Side-chain variants of a nanobody designed against a Rhizobium nodulation protein

The target, a Rhizobium nodulation protein, had the sequence: MARSNRREAGRRRLAMRLPQMRKLIMAACDPLQLELFEAYQMAVEARDAVQRQRCNPNLVREYDETCFEIEQHVIRAIREPAFA

The starting nanobody (VHH) had the sequence: QVQLQESGGGLVQPGSSLRLSCAASGFAFSVFSMHWVRQAPGKGPEWVSSISHNGDTTNYATSVKGRFSISRDNPSKTLYLQMNSLRPEDSAVYYCAAGLTNEPPDDLDLYEYRGQGTQVTVSS

Modelled complex:
């Protein structure tokens, strides 16, 4: 997936995942937030690939934790731009 | 434009220390686990060390444990490798790499991002 396509896929996934922040996520233009959207999509794609293999549940859990951490970074970046 | 740029390599004598740096830009550095991988002439790539996104968990290959120390500074988007008690067998090109987990992937060519490398040469 091209980098800009991953960014927008990640934006949409985060907007669905965090519906209370949907409007802010869909309107975001800040470069840091756009980087987080891309990272989220990459983590989701990697988790799904490992999950399809069905042979490494600990690695799936690590990717789930990474997805969760990126979600928390998005929430903080919206509240405190200087933290992110 | 994702960039990982290693620096700090050089030619040193056995027993010396070097500190490698890796400057990151163009991606959300603070959410990635970071790794050091090295490749000596005539050998495949060898994973060296990794550090979790927040710095709380570090891992080392047995060949470097106790001599090398990985660290990161998320505000400056910089990864470090302090290498002490260097040996001739540590001679290699050292790459920094960004991964989504602290475990090295089965294929060390499969990191999300990898830098261009910096040469470390330890000569007797």
């Amino acid at each position: 997936m091209a980098r800009s396509n991953r960014r927008e896929a990640g934006r949409r996934r985060l907007a669905m995942r965090l519906p209370q922040m949907r409007k802010l996520i869909m309107a975001a233009c800040d470069p840091l937030q756009l980087e987080l959207f891309e990272a989220y999509q990459m983590a989701v794609e990697a988790r799904d690939a490992v999950q399809r293999q069905r042979c490494n549940p600990n690695l799936v859990r690590e990717y789930d934790e990474t997805c969760f951490e990126i979600e928390q970074h998005v929430i903080r970046a919206i509240r405190e731009p200087a933290f992110a | 434009q994702v960039q990982l740029q290693e620096s700090g390599g050089g030619l040193v004598q056995p027993g010396s220390s070097l500190r490698l740096s890796c400057a990151a830009s163009g991606f959300a550095f603070s959410v990635f686990s970071m790794h050091w991988v090295r490749q000596a002439p005539g050998k495949g790539p060898e994973w060296v060390s990794s550090i979790s996104h927040n710095g709380d968990t570090t891992n080392y290959a047995t060949s470097v444990k106790g001599r090398f120390s990985i660290s990161r500074d998320n505000p400056s988007k910089t990864l470090y490798l302090q290498m002490n008690s260097l040996r001739p067998e540590d001679s290699a090109v050292y790459y920094c790499a960004a991964g989504l987990t602290n475990e090295p992937p089965d294929d060390l060519d499969l990191y999300e991002y990898r830098g261009q490398g910096t040469q470390v040469t330890v000569s007797s």

The site lay on the target's helices, where a largely nonpolar surface including Ala39, Met42, Ala43, Tyr63 and Ile70 was accompanied by the acidic Glu35, Glu62 and Glu69. All three binding loops, CDR1, CDR2 and CDR3, reached it. Residues are numbered sequentially along each chain, without an antibody numbering scheme. Every structure and binding effect described here was computed, and none was measured. Each candidate was compared with the parent sequence, the best design up to that point.

The first candidate carried Phe32→Tyr in CDR1, where phenylalanine had rested against target Ala39 and Met42. The mutation was predicted to be beneficial and entered the parent sequence. Tyr32 only grazed Ala39, and binder Tyr113 left Met42 and hydrogen-bonded to target Glu35. That bond, and a backbone hydrogen bond between binder Glu103 and target Glu62, may have outweighed the lost packing.

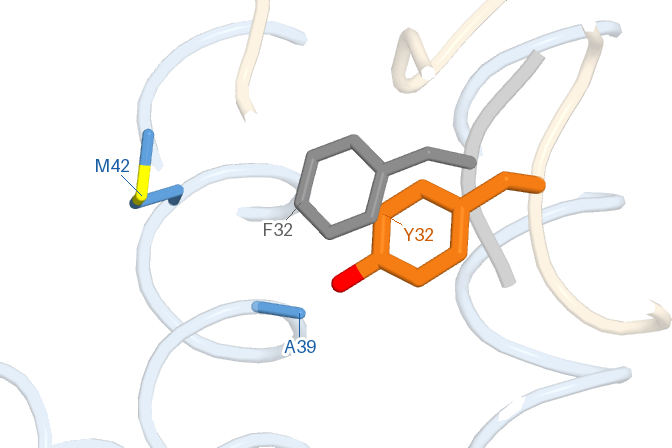
Phe32→Tyr beside target Ala39 and Met42, with the old side chain gray, the new one orange and target residues blue. The close-ups each come from a single predicted structure, whose polar contacts are dashed; the text goes by what most predictions agree on, which may be fewer bonds.

The next candidate, Tyr32→Phe/His53→Ser, altered both the tyrosine grazing target Ala39 and a CDR2 histidine that lay against target Thr66 and Glu69, hydrogen-bonding to the former. Predicted to be strongly beneficial, it became the parent sequence. The nanobody shifted, leaving Ser53 just touching Glu69. Binder Phe32 and Tyr113 regained their packing and Gly26 its backbone hydrogen bond to target Arg3, while CDR3 lost backbone bonds with target Glu62. Only Ser53 now differed from the start, suggesting that a smaller residue there let the loops settle better.

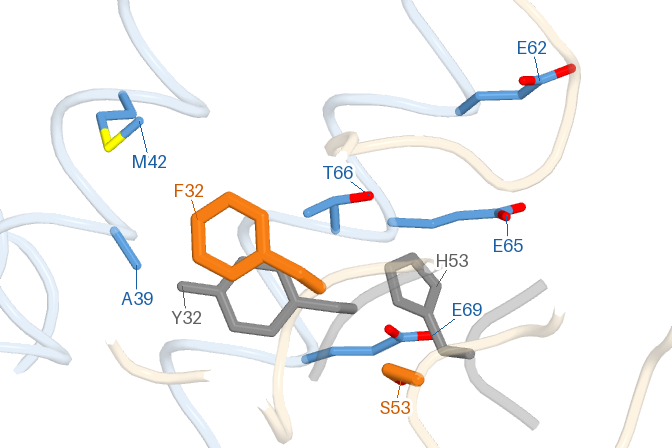
Tyr32→Phe/His53→Ser with target Ala39, Met42, Glu62, Glu65, Thr66 and Glu69.

Val31→Thr changed a CDR1 residue seated against target Ile70 and His73. The predicted effect was strongly deleterious. Threonine kept both contacts, but binder Leu100 lost its packing against target Thr66, and binder Glu103 approached the like-charged target Glu62. Threonine resembles valine in shape, so the cost probably came from placing a hydroxyl against a nonpolar patch.

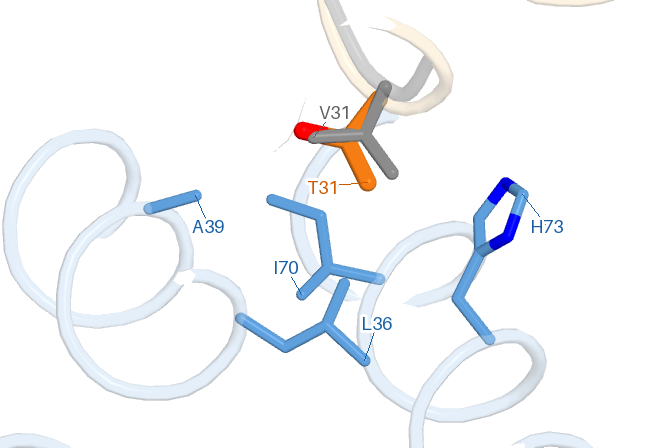
Val31→Thr with target Leu36, Ala39, Ile70 and His73.

In CDR3, Leu100→Ile replaced a leucine nestled among target Met42, Ala43, Tyr63 and Thr66, with a backbone hydrogen bond to Thr66. This was predicted to be highly deleterious, and the complex could not be modelled reliably. Isoleucine is similarly hydrophobic but branches nearer the backbone, which suggested that shape mattered here.

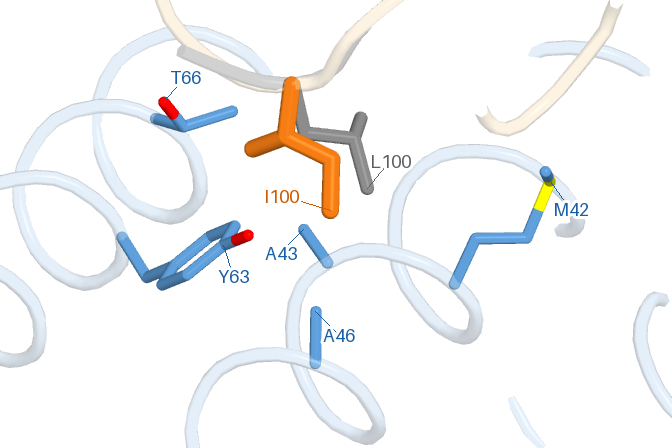
Leu100→Ile laid onto the parent's pose, with target Met42, Ala43, Tyr63 and Thr66.

Tyr113→Asn exchanged the CDR3 ring lying against target Met42 for a short amide. The mutation was predicted to be strongly deleterious. No dependable binding arrangement emerged, perhaps because asparagine could not cover the methionine as a broad aromatic face could.

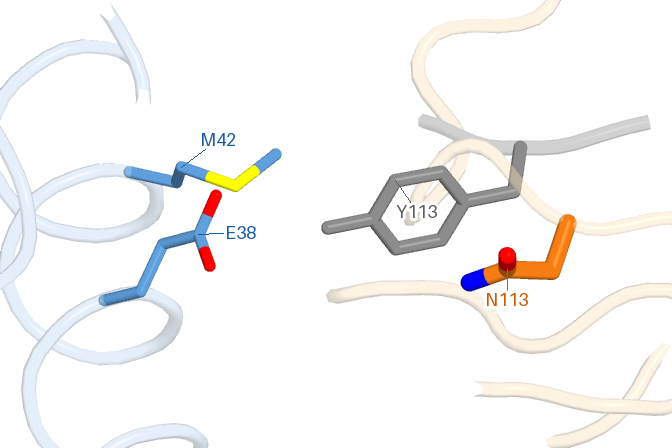
Tyr113→Asn with target Glu38 and Met42.

Leu100→Gln returned to the CDR3 leucine held by target Met42, Ala43, Tyr63 and Thr66. The prediction was severely deleterious, with the nanobody's placement uncertain. Glutamine avoids the early branch of isoleucine, but its polar amide was probably costly to bury among these residues.

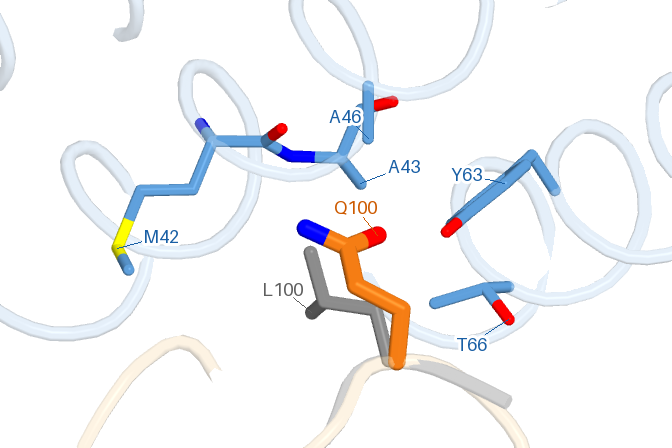
Leu100→Gln laid onto the parent's pose, with target Met42, Ala43, Tyr63 and Thr66.

Phe27→Arg put a positive charge in CDR1, where phenylalanine had only brushed target Glu35. It was predicted to be strongly deleterious and gave no trustworthy complex, despite the nearby acid. So slight a contact did not explain the loss, and the ring may instead have supported its own loop.

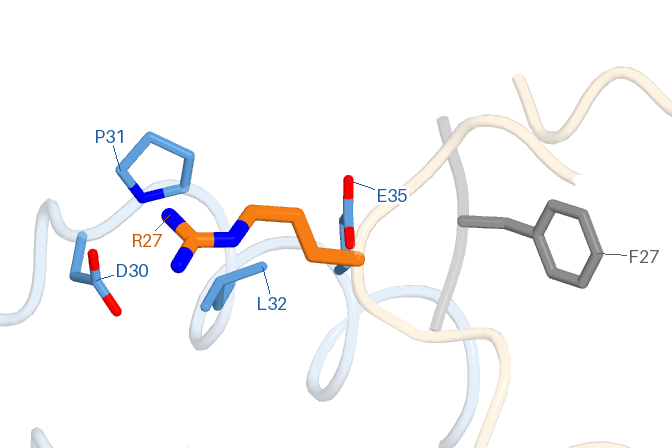
Phe27→Arg laid onto the parent's pose, with target Asp30, Pro31, Leu32 and Glu35.

Phe27→Met substituted a flexible, nonpolar chain for the same ring beside target Glu35. This too was predicted to be highly deleterious. Methionine still brushed Glu35, while binder Thr101 gained packing against target Leu59 and binder Glu103 neared target Glu62. Hydrophobicity alone therefore seemed insufficient, consistent with a structural role for the ring.

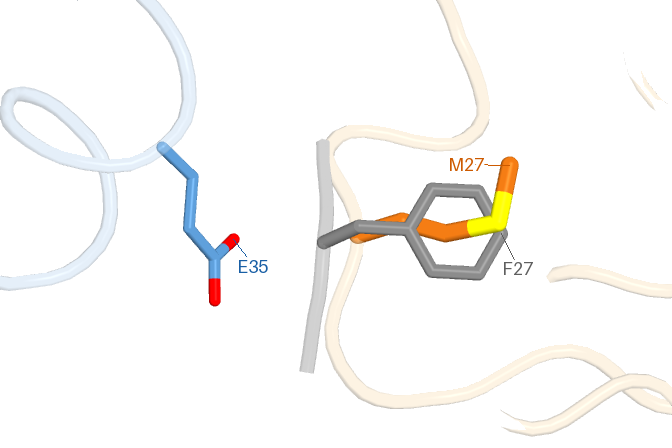
Phe27→Met with target Glu35.

Pro105→Tyr altered a CDR3 residue that had no consistent contact with the target. The candidate was predicted to be beneficial and became the parent sequence. Tyrosine touched target Leu59 only lightly, but binder Thr101 and Glu103 now packed against that leucine. A subtle reshaping of CDR3 may explain the gain, which came although Glu103 approached target Glu62 and binder Phe32 lost contact with target Met42.

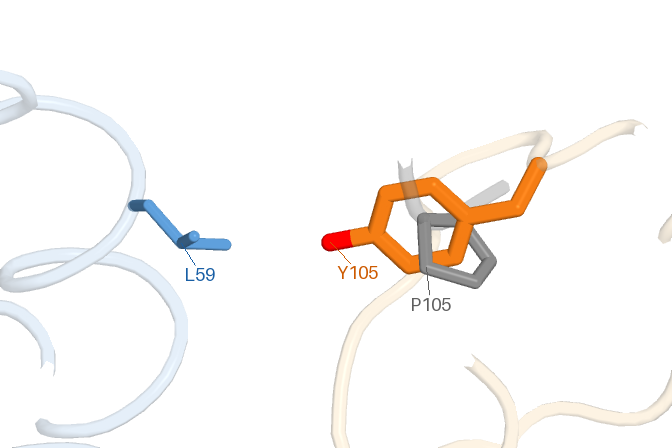
Pro105→Tyr with target Leu59.

Phe32→Tyr was then tested in this background, where the CDR1 phenylalanine rested on target Ala39 alone. Here it was predicted to be strongly deleterious, and no reliable pose was found. The same mutation had helped the starting design, so room for the hydroxyl apparently depended on how the loops sat, which Ser53 and Tyr105 may have changed.

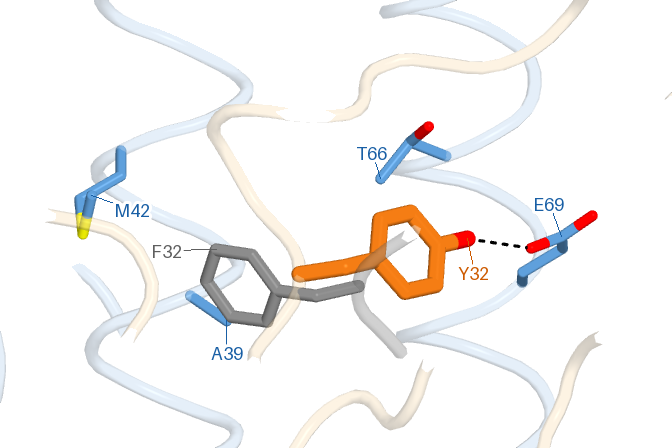
Phe32→Tyr with target Ala39, Met42, Thr66 and Glu69.

Glu112→Asp shortened a CDR3 side chain that leaned on target Met42. A strongly deleterious effect was predicted, leaving the binding mode unresolved. Since the charge was unchanged, glutamate's extra methylene probably supplied necessary reach and packing surface.

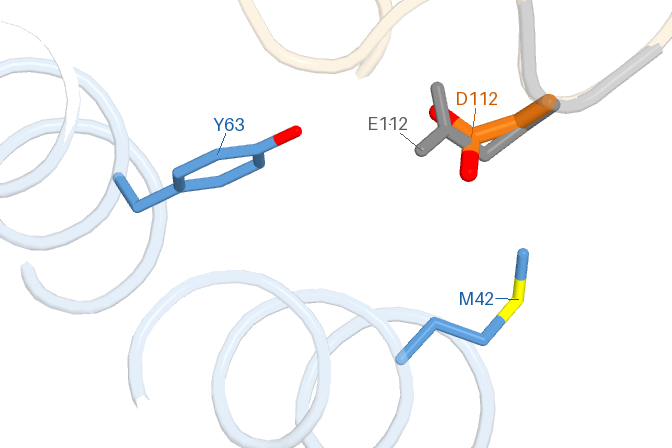
Glu112→Asp laid onto the parent's pose, with target Met42 and Tyr63.

Ser30→Pro/Glu103→Ala changed a CDR1 serine skimming target Glu69 and His73, along with the CDR3 glutamate lying against target Leu59 and near Glu62. The pair was predicted to be highly deleterious. Pro30 kept the light contacts, Ala103 only grazed Glu62, and the binder's framework Lys77 lost its salt bridge to target Glu35. Proline may have strained CDR1, although this candidate alone could not separate the mutations.

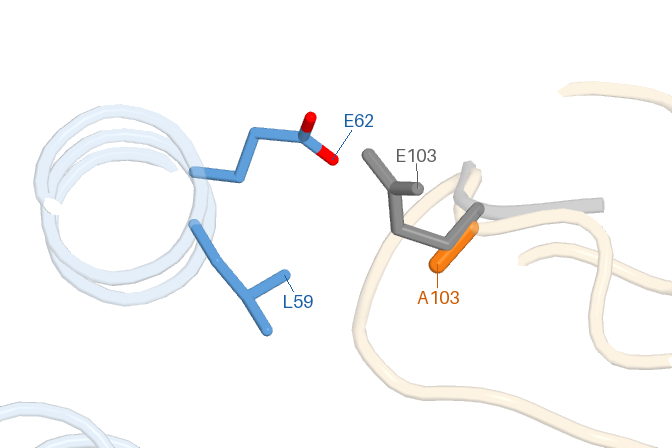
The Glu103→Ala mutation of the pair, with target Leu59 and Glu62.

Glu103→Ala by itself trimmed the same side chain beside target Leu59 and Glu62. It was predicted to be neutral, and the parent sequence was retained. Alanine scarcely reached either residue, so relief of charge repulsion may have balanced lost packing. This implicated Pro30, alone or in combination, in the preceding result.

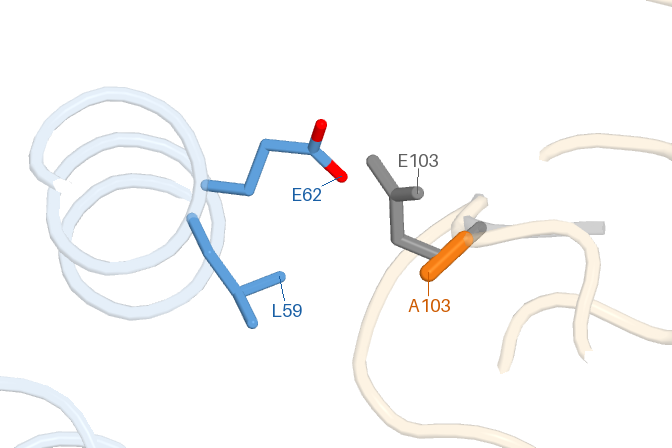
Glu103→Ala alone, with target Leu59 and Glu62.

Leu100→Asp/Thr101→Asp placed two acids in CDR3, where leucine had contacted target Met42, Ala43, Tyr63 and Thr66, and threonine target Leu59, Glu62 and Tyr63. Together they were predicted to be severely deleterious, and the nanobody could not be placed with confidence. Charge burial and repulsion from Glu62 were plausible causes, but neither mutation was tested separately.

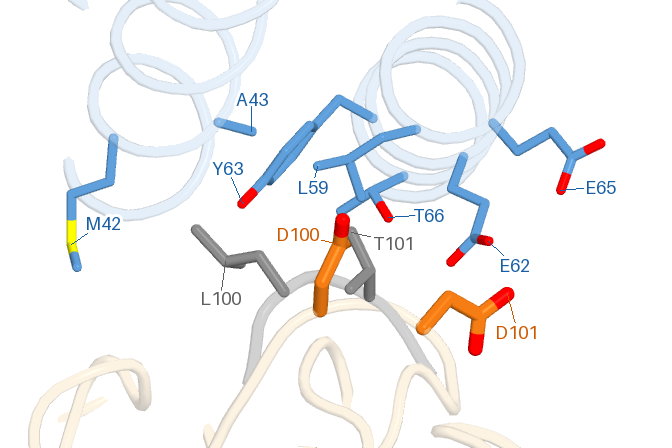
Leu100→Asp/Thr101→Asp laid onto the parent's pose, with target Met42, Ala43, Leu59, Glu62, Tyr63 and Thr66.

Gly26→Trp added a large ring where the CDR1 backbone had hydrogen-bonded to target Arg3. The predicted effect was deleterious. Tryptophan lost that bond and merely brushed target Glu35. Binder Phe27 gained contacts with target Pro31, Leu32 and Glu35, but binder Ala28 left target Leu36 and the Lys77 salt bridge broke. The added bulk apparently rearranged the loop at a net cost.

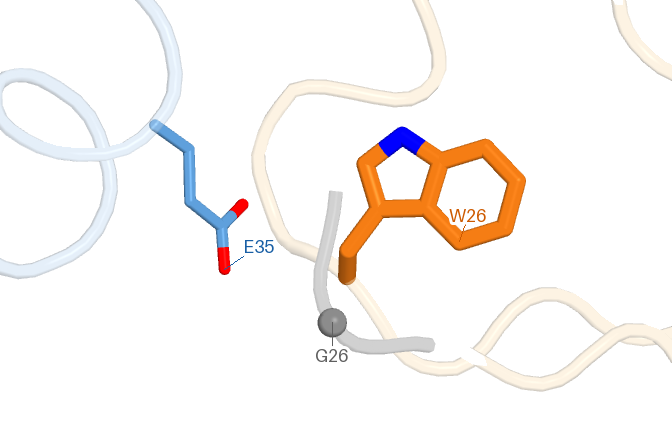
Gly26→Trp with target Glu35.

Tyr113→Glu introduced an acid in place of the CDR3 ring against target Met42. It was predicted to be deleterious. Glutamate made only marginal contact with the methionine, which, like the asparagine result, suggested a need for a broad packing surface.

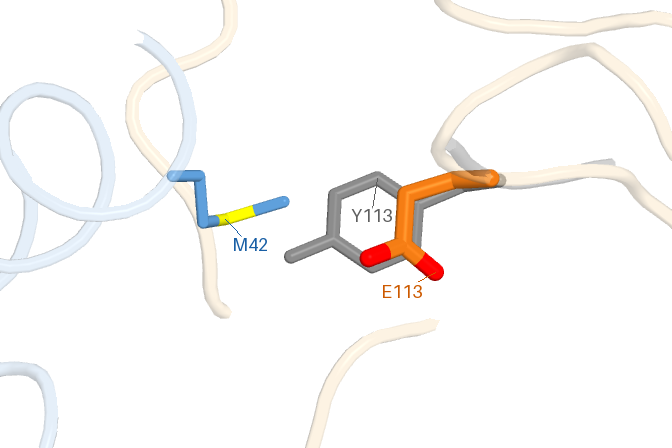
Tyr113→Glu with target Met42.

Phe27→Asn/Val31→Arg replaced the CDR1 ring near target Glu35 and the valine against target Ile70 and His73. The combination was predicted to be strongly deleterious and yielded no dependable complex. Lost loop support, a bulky charge against Ile70, or both could have been responsible.

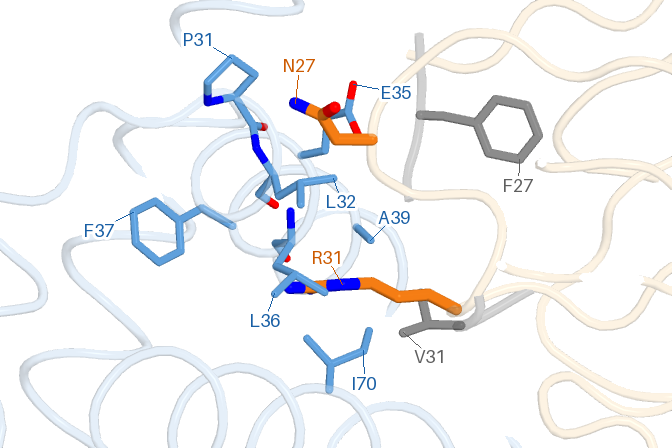
Phe27→Asn/Val31→Arg laid onto the parent's pose, with target Leu32, Glu35, Leu36, Ala39 and Ile70.

Asn102→Asp converted a CDR3 amide lightly touching target Glu62 into an acid. The mutation was predicted to be deleterious. The light contact persisted, so repulsion between the two carboxylates was a reasonable, though unconfirmed, explanation.

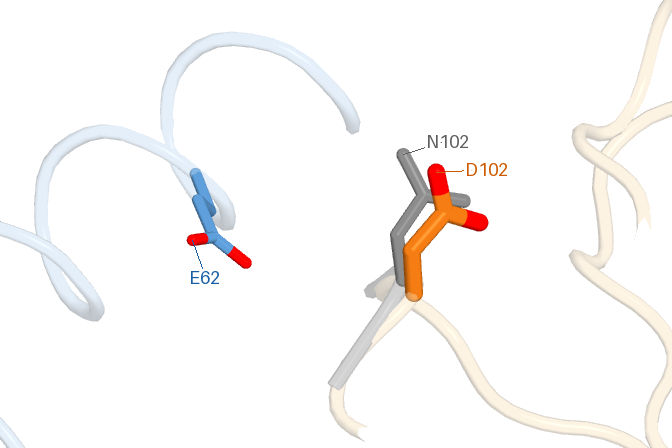
Asn102→Asp with target Glu62.

The best design overall carried His53→Ser/Pro105→Tyr and had the sequence: QVQLQESGGGLVQPGSSLRLSCAASGFAFSVFSMHWVRQAPGKGPEWVSSISSNGDTTNYATSVKGRFSISRDNPSKTLYLQMNSLRPEDSAVYYCAAGLTNEPYDDLDLYEYRGQGTQVTVSS

It was predicted to bind far better than the start, with a confidently modelled interface in which binder Ser53 hydrogen-bonded to target Glu69.

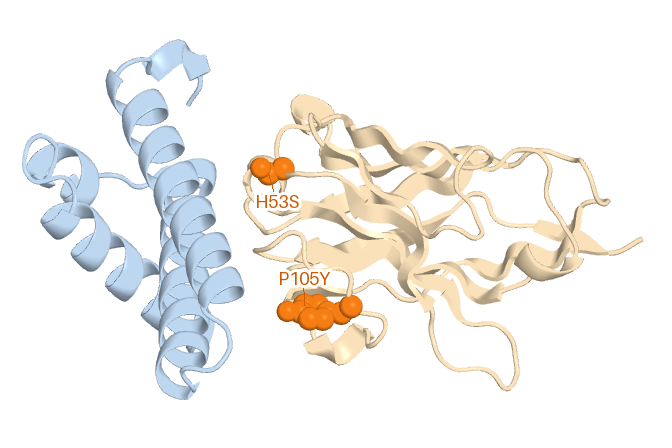
The whole final complex, with the target pale blue, the binder pale orange and side chains differing from the start as orange spheres.

Against this target, the predictions favored an interface built on closely fitted packing. In the binder's CDR3, this meant leucine at 100 among target Met42, Ala43, Tyr63 and Thr66, with Thr101 alongside, and the full length of Glu112 and the ring of Tyr113 against target Met42. In CDR1, they favored glycine at 26, phenylalanine at 27, nonpolar valine at 31 against target Ile70 and, in the final background, phenylalanine at 32. A small serine at 53 and tyrosine at 105 improved the ranking, framework Lys77 paired with target Glu35, and position 103 tolerated alanine. The predictions disfavored polar replacements at binder positions 31, 100 and 113, bulk at 26 and an added acid near target Glu62, as well as seemingly conservative changes of branching at 100 or length at 112.